Client: My target is the sporulation protein YqfC from Bacillota: MLSIDKNQVMIEHYRELTLVSETRIQVTMKSYRITIDGEQLHVLALGKDEILLEGSVQNLAFAYEK

The starting nanobody is: DVQLVESGGGLVQPGGSLRLSCVASGFTFSRYLMGWVRQAPGKGLEWVSYIVRLGSTKYADSVEGRFAISRDNAKNTLYLQMNRLKPEDTAVYYCAKEYVAPGFLDPLYNSIAGQGTQVTVSS

Structure prediction before any mutation:
Amino acid sequence: MLSIDKNQVMIEHYRELTLVSETRIQVTMKSYRITIDGEQLHVLALGKDEILLEGSVQNLAFAYEK
Amino acid sequence: DVQLVESGGGLVQPGGSLRLSCVASGFTFSRYLMGWVRQAPGKGLEWVSYIVRLGSTKYADSVEGRFAISRDNAKNTLYLQMNRLKPEDTAVYYCAKEYVAPGFLDPLYNSIAGQGTQVTVSS
Repeated sequence: MLSIDKNQVMIEHYRELTLVSETRIQVTMKSYRITIDGEQLHVLALGKDEILLEGSVQNLAFAYEK
Repeated sequence: DVQLVESGGGLVQPGGSLRLSCVASGFTFSRYLMGWVRQAPGKGLEWVSYIVRLGSTKYADSVEGRFAISRDNAKNTLYLQMNRLKPEDTAVYYCAKEYVAPGFLDPLYNSIAGQGTQVTVSS
């Protein structure tokens, strides 16, 4: 699940954090990958099942993997 | 300009300990996920550990339980405590302000700005 509120994004039930930079964060889910593009992207907290990040989100892309 | 200065490496016997430091400048250190990567002779870069802004950590399986990453945001410094060192830990260690998972083409070399610090574990 992905939730966006102002400058924060919560991602739940993730499998792997695969890329972290100021302009792009990629997260692998069970059957798809989320790509977040933006500015000043930072990972605030990382739990076993959730990611909290902040920044100015400009684009979200979802890539289904078979 | 981003600068990352690694130190604390050296020659140690198997079972020994070392503490690495990375002093950062040119960016707001406290905002970033920071990590350690290493390169053994003749090998590619291997991710070691990261620590996120609020303190959560993650480790490669090969070092979990032996290494501990930490940060001091007031000093712009990242640390790696390495215990129970093995010969296979021999490598140049770099700190990085970005993370790319093992096996992905986006290489960590874009985030590596320092010269690294050599760790040699040998009898």

Numbering each chain sequentially, how does it sit?

Consultant: It pairs with two target strands. Binder Tyr99 and Ala101 make backbone hydrogen bonds with target Val20 and Thr18, while binder Arg53 and Leu54 do so with target Val43 and Leu44. These structures are modeled, so every binding effect is a prediction too. Each candidate mutates the working design, meaning the best binder so far.

Client: Take valine 52 to tyrosine, glutamate 98 to tyrosine and tyrosine 99 to valine. The originals touch target Val43, Ala45 and Leu46; Ser21; and Thr18 and Val20, respectively. Tighter or looser?

Consultant: Looser, as predicted, with no reliable pose. Tyrosine may be too bulky at 52, but no mutation is isolated.

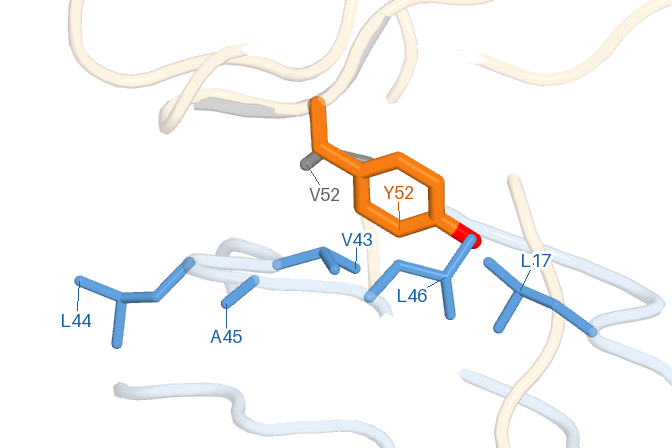
Valine 52 to tyrosine overlaid on the earlier pose, with the old side chain gray, the new orange, and target Val43, Ala45 and Leu46 blue. Throughout, dashed lines are the polar contacts of just the one model drawn; the text counts only contacts that most of the models share.

Client: Do leucine 33 to tyrosine and tyrosine 99 to glutamine weaken or strengthen the grip? Both originals rest on target Val20.

Consultant: They weaken the predicted grip. Placement becomes uncertain, perhaps because packing around that valine is disturbed.

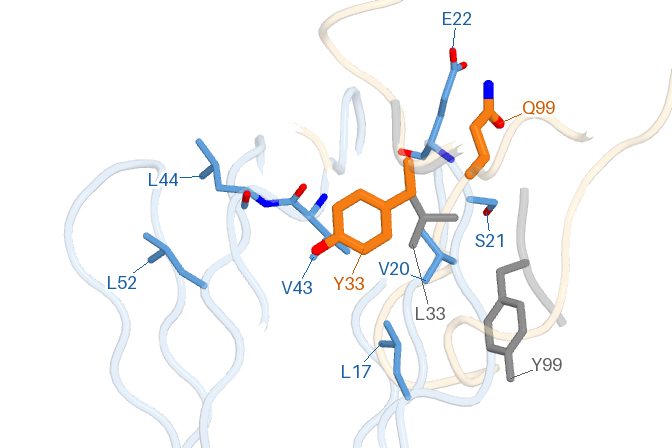
Leucine 33 to tyrosine and tyrosine 99 to glutamine, overlaid on the earlier pose near target Val20 and Val43.

Client: Are arginine 31 to asparagine, tyrosine 99 to threonine and valine 100 to leucine harmful or helpful? The originals meet target His42, Val20 and Leu19, respectively.

Consultant: Harmful in the model. Without a dependable pose, I cannot apportion blame.

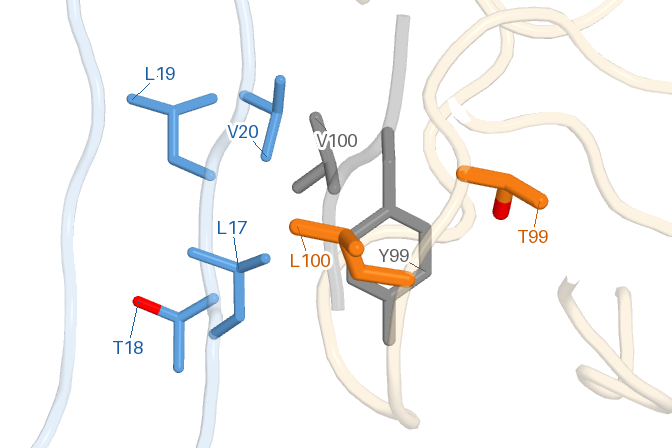
Tyrosine 99 to threonine and valine 100 to leucine, beside target Leu17 through Val20.

Client: Alanine 101 to proline and tyrosine 109 to histidine: gain, loss or wash? The alanine bonds to target Thr18; the tyrosine has no stable contact.

Consultant: A predicted wash. Proline, lacking a backbone NH, only grazes target Glu16 through Thr18. New packing by binder Val100 may offset the lost backbone bonds at 99 and 101.

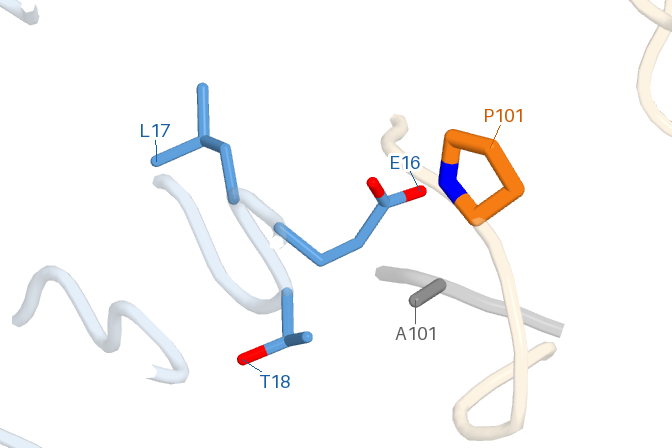
Alanine 101 to proline, beside target Glu16, Leu17 and Thr18.

Client: Is arginine 31 to histidine tighter or looser? The arginine lies against target His42 and makes a backbone hydrogen bond to it.

Consultant: Neither; predicted affinity matches the working design. Both contacts survive, suggesting they don't require arginine.

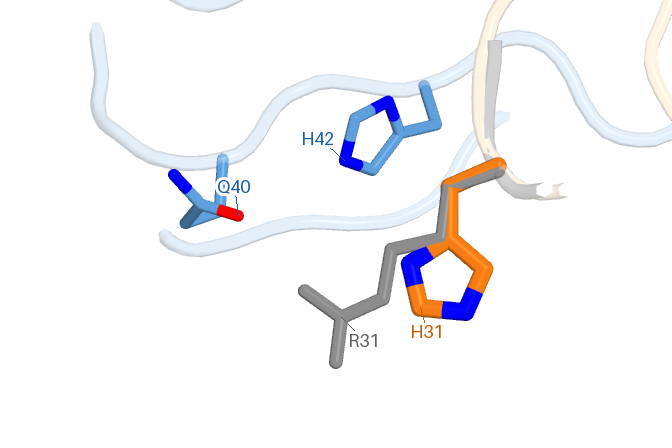
Arginine 31 to histidine, beside target Gln40 and His42.

Client: How do tyrosine 50 to asparagine, serine 56 to phenylalanine and tyrosine 99 to isoleucine affect the grip? The first two originals touch target Leu46, the third Thr18 and Val20.

Consultant: They are expected to weaken it. No convincing pose emerges, possibly because contacts with both strands change together.

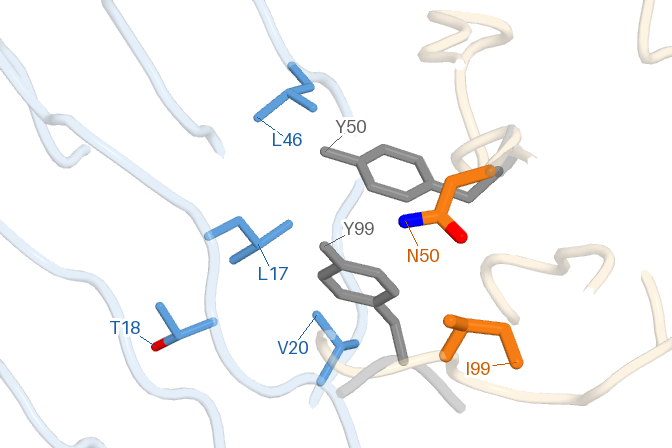
Tyrosine 50 to asparagine and tyrosine 99 to isoleucine, overlaid on the earlier pose near target Val20 and Leu46.

Client: Valine 52 to glycine and tyrosine 99 to asparagine replace residues touching target Ala45 and Val20. Harmful or helpful?

Consultant: Harmful, by prediction. The pose is unresolved, though losing nonpolar surface is a plausible cause.

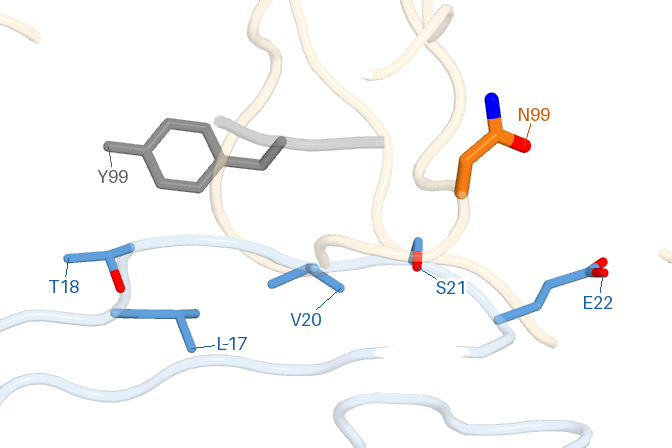
Tyrosine 99 to asparagine, overlaid on the earlier pose near target Thr18 and Val20.

Client: Arginine 53 to valine with leucine 108 to alanine: gain, loss or wash? The arginine pairs with target Val43, touches Leu44 and forms a salt bridge with Glu54; the leucine has no lasting contact.

Consultant: A predicted gain, making this the working design. Binder Val53 loses the salt bridge but keeps the backbone bond and packs against both target Val43 and Leu44. Valine's preference for strands may help, though the mutation at 108 could contribute.

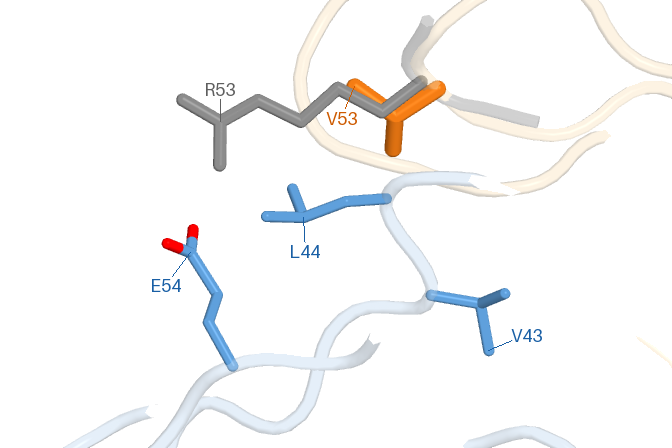
Arginine 53 to valine, beside target Val43, Leu44 and Glu54.

Client: Consider leucine 33 to valine, valine 53 to glutamine and serine 56 to phenylalanine, at contacts with target Val20, Val43 and Leu46, respectively. Tighter or looser?

Consultant: Much looser in the prediction, with no trustworthy pose. Both candidates with phenylalanine at 56 lose ground, hinting at crowding without isolating it.

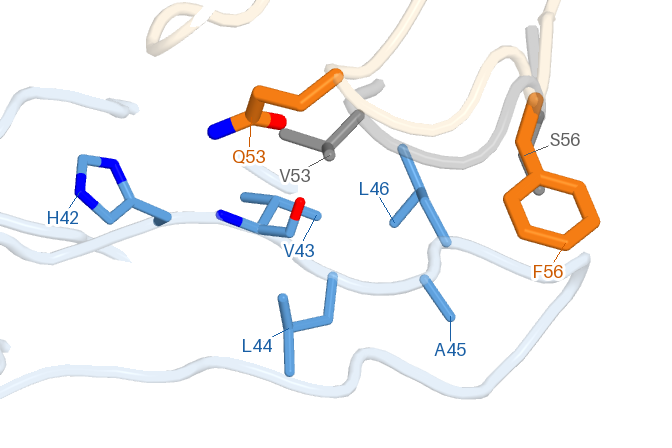
Valine 53 to glutamine and serine 56 to phenylalanine, beside target His42 through Leu46.

Client: Does glutamate 98 to histidine weaken or strengthen the grip? The glutamate touches target Ser21 and bonds to the backbone of target Glu22, near that residue's negative charge.

Consultant: It weakens the modeled grip and leaves placement unsettled. The hydrogen bond may be worth more than relief from repulsion.

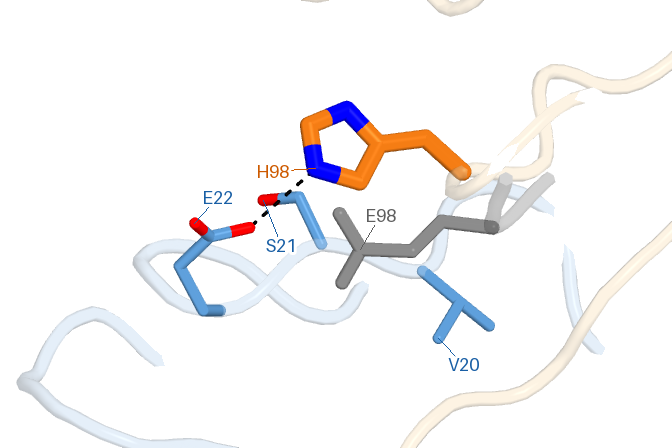
Glutamate 98 to histidine, beside target Val20, Ser21 and Glu22.

Client: Are leucine 54 to tryptophan and tyrosine 99 to isoleucine harmful or helpful? The originals pair with target Leu44 and Val20.

Consultant: Very harmful, as computed, with no credible pose. Tryptophan might crowd the strand. Every candidate replacing binder Tyr99 has also suffered, though always with other mutations.

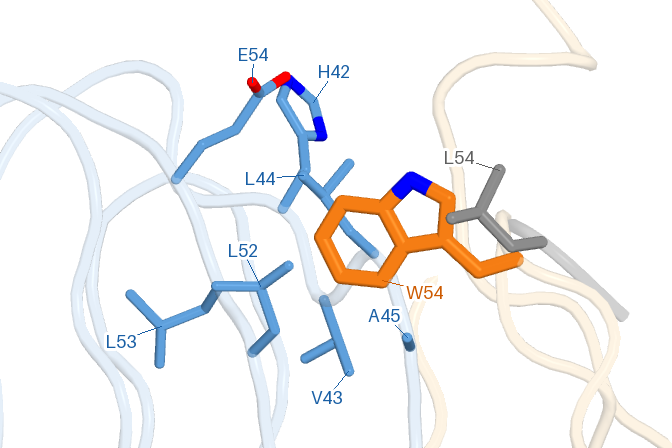
Leucine 54 to tryptophan, overlaid on the earlier pose near target Leu44 and Ala45.

Client: Tyrosine 32 to phenylalanine and valine 53 to tyrosine: gain, loss or wash? The old tyrosine hydrogen-bonds to target Glu22; the valine pairs with target Val43.

Consultant: A predicted loss. Phenylalanine still touches target Glu22 and His42 but lacks the bonding hydroxyl, while binder Tyr53 retains only target Leu44. Either missing bond could matter.

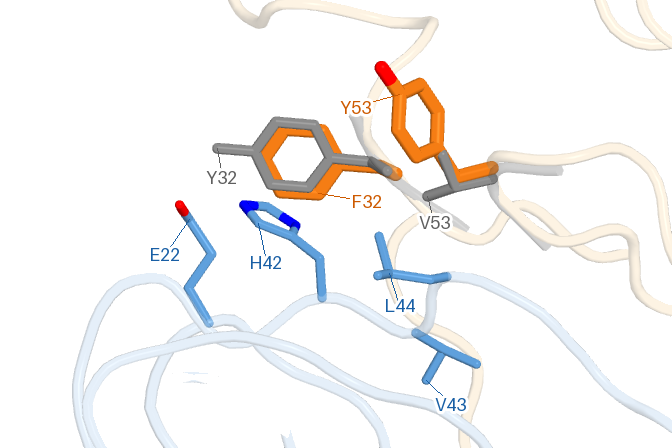
Tyrosine 32 to phenylalanine and valine 53 to tyrosine, beside target Glu22, His42, Val43 and Leu44.

Client: Is glycine 103 to lysine tighter or looser? The glycine makes no consistent contact.

Consultant: Neither; computed affinity is about level. Lysine finds no partner, and binder Val100 gains contacts as Tyr99 loses them, perhaps balancing out.

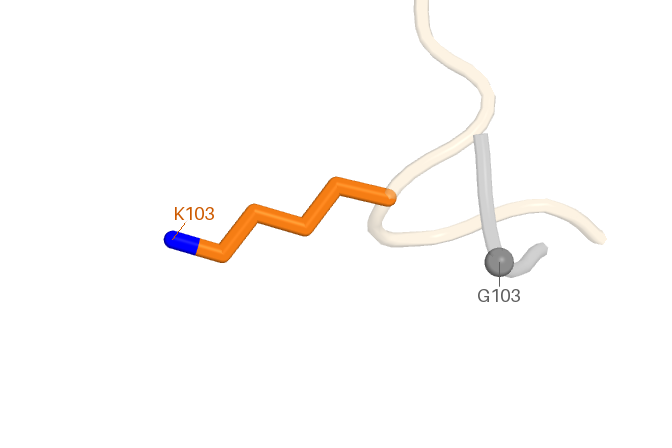
Glycine 103 to lysine, with no target residue close enough to draw.

Client: Does phenylalanine 29 to isoleucine weaken or strengthen the grip? That phenylalanine doesn't steadily touch the target.

Consultant: It strengthens the predicted grip and joins the working design. Isoleucine makes no steady contact either, and binder Tyr32 loses its bond to target Glu22, so the contacts don't explain this.

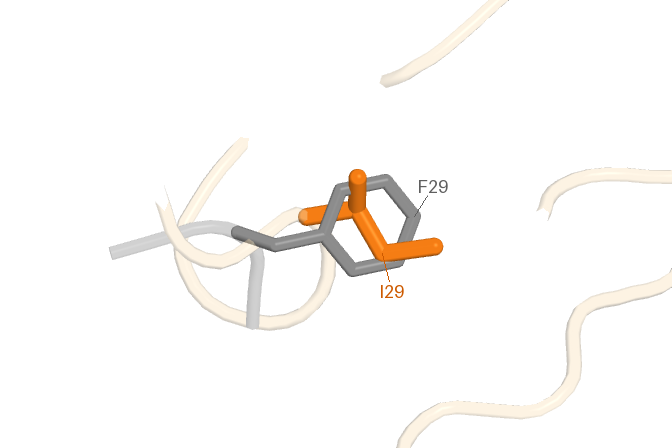
Phenylalanine 29 to isoleucine, with no target residue within drawing range.

Client: Are serine 56 to glycine and tyrosine 109 to histidine harmful or helpful? The serine bonds to target Leu46; the tyrosine now touches target Leu19 and Ser21 and bonds to Arg24.

Consultant: Roughly neutral in the model. Glycine just brushes target Leu46 and histidine disengages. In possible compensation, binder Leu33 reaches target Val43, and binder Glu98 escapes the charge of target Glu22.

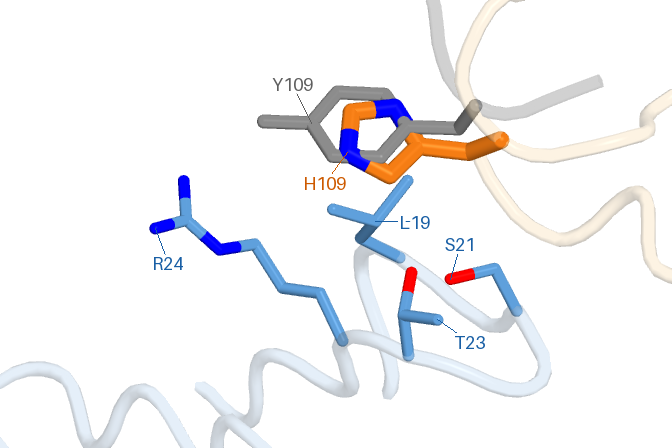
Tyrosine 109 to histidine, beside target Leu19, Ser21 and Arg24.

Client: Alanine 101 to proline, glycine 103 to lysine and phenylalanine 104 to tyrosine: gain, loss or wash? Only the alanine currently holds the target, at Thr18.

Consultant: A predicted gain, and all three enter the working design. Proline gives up the backbone bond, but lysine rests on target Thr18, and tyrosine meets target Arg33 and hydrogen-bonds to Glu65. The first two appeared in neutral candidates, so the new hydroxyl or a jointly reshaped loop may be responsible.

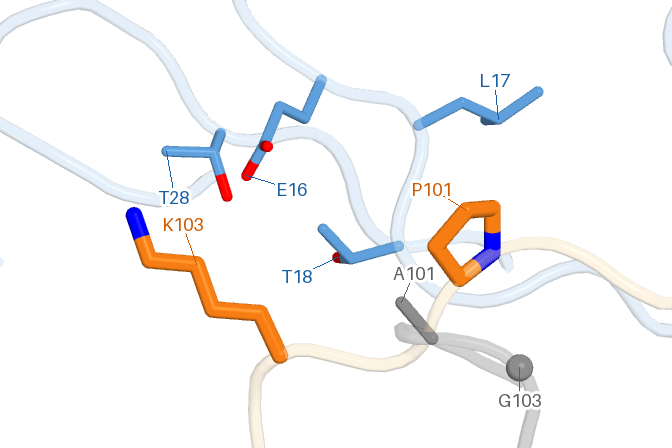
Alanine 101 to proline and glycine 103 to lysine, beside target Glu16, Leu17, Thr18 and Thr28.

Client: Is lysine 103 to glutamate, at that contact with target Thr18, tighter or looser?

Consultant: Far looser, by prediction. Glutamate holds no contact. Neither did glycine, so the negative charge may add a penalty, perhaps through repulsion from target glutamates.

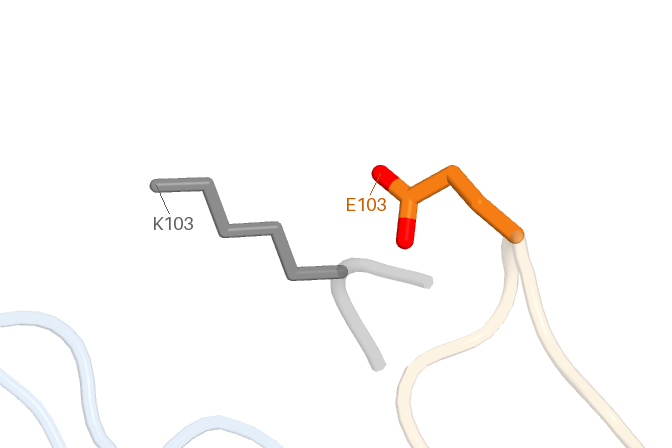
Lysine 103 to glutamate, with the old binder overlaid on the new pose and no target residue near enough to draw.

Client: Does tyrosine 109 to histidine alone weaken or strengthen the grip? Here the tyrosine leans on target Leu19.

Consultant: It weakens the predicted grip. Histidine loses that packing. The neutral candidates carrying it had different loops and companion mutations, which may have masked the cost.

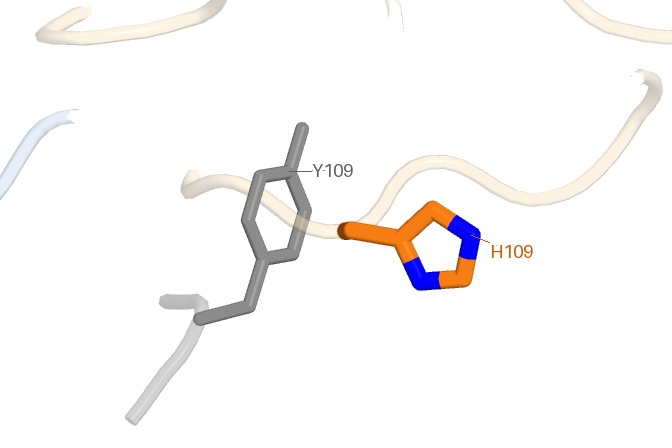
Tyrosine 109 to histidine, with the old binder overlaid on the new pose and no target residue in range.

Client: Which design comes out best?

Consultant: The one carrying Ile29, Val53, Pro101, Lys103, Tyr104 and Ala108: DVQLVESGGGLVQPGGSLRLSCVASGFTISRYLMGWVRQAPGKGLEWVSYIVVLGSTKYADSVEGRFAISRDNAKNTLYLQMNRLKPEDTAVYYCAKEYVPPKYLDPAYNSIAGQGTQVTVSS

It is predicted to bind far better than the start, with moderate confidence in its interface.

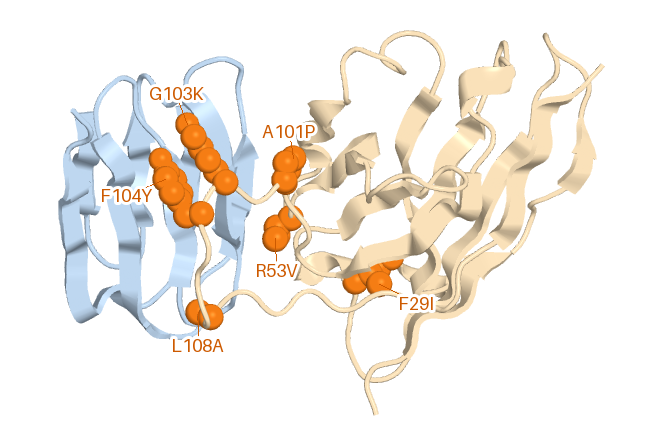
The final complex, with the target pale blue, the binder pale orange and mutated side chains as orange spheres.

Client: So what does this target want?

Consultant: The predictions favor backbone pairing and nonpolar packing along target Val43 through Leu46, supplied by binder Tyr50, Val52, Val53, Leu54 and a small residue at 56. Along target Leu17 through Glu22, they favor binder Val100 and Tyr109 for packing, with Glu98 and Tyr32 at the polar end. In the binder's loop, they favor Pro101, Lys103 and a hydrogen-bonding Tyr104 together. Ile29 helps for reasons unclear.

They disfavor glutamate at 103, histidine at 98 and, in this loop, histidine at 109. Less certainly, since those mutations came in groups, they discourage large aromatics at 52, 53, 54 and 56, and replacing binder Tyr99, even though it ends without a steady target contact.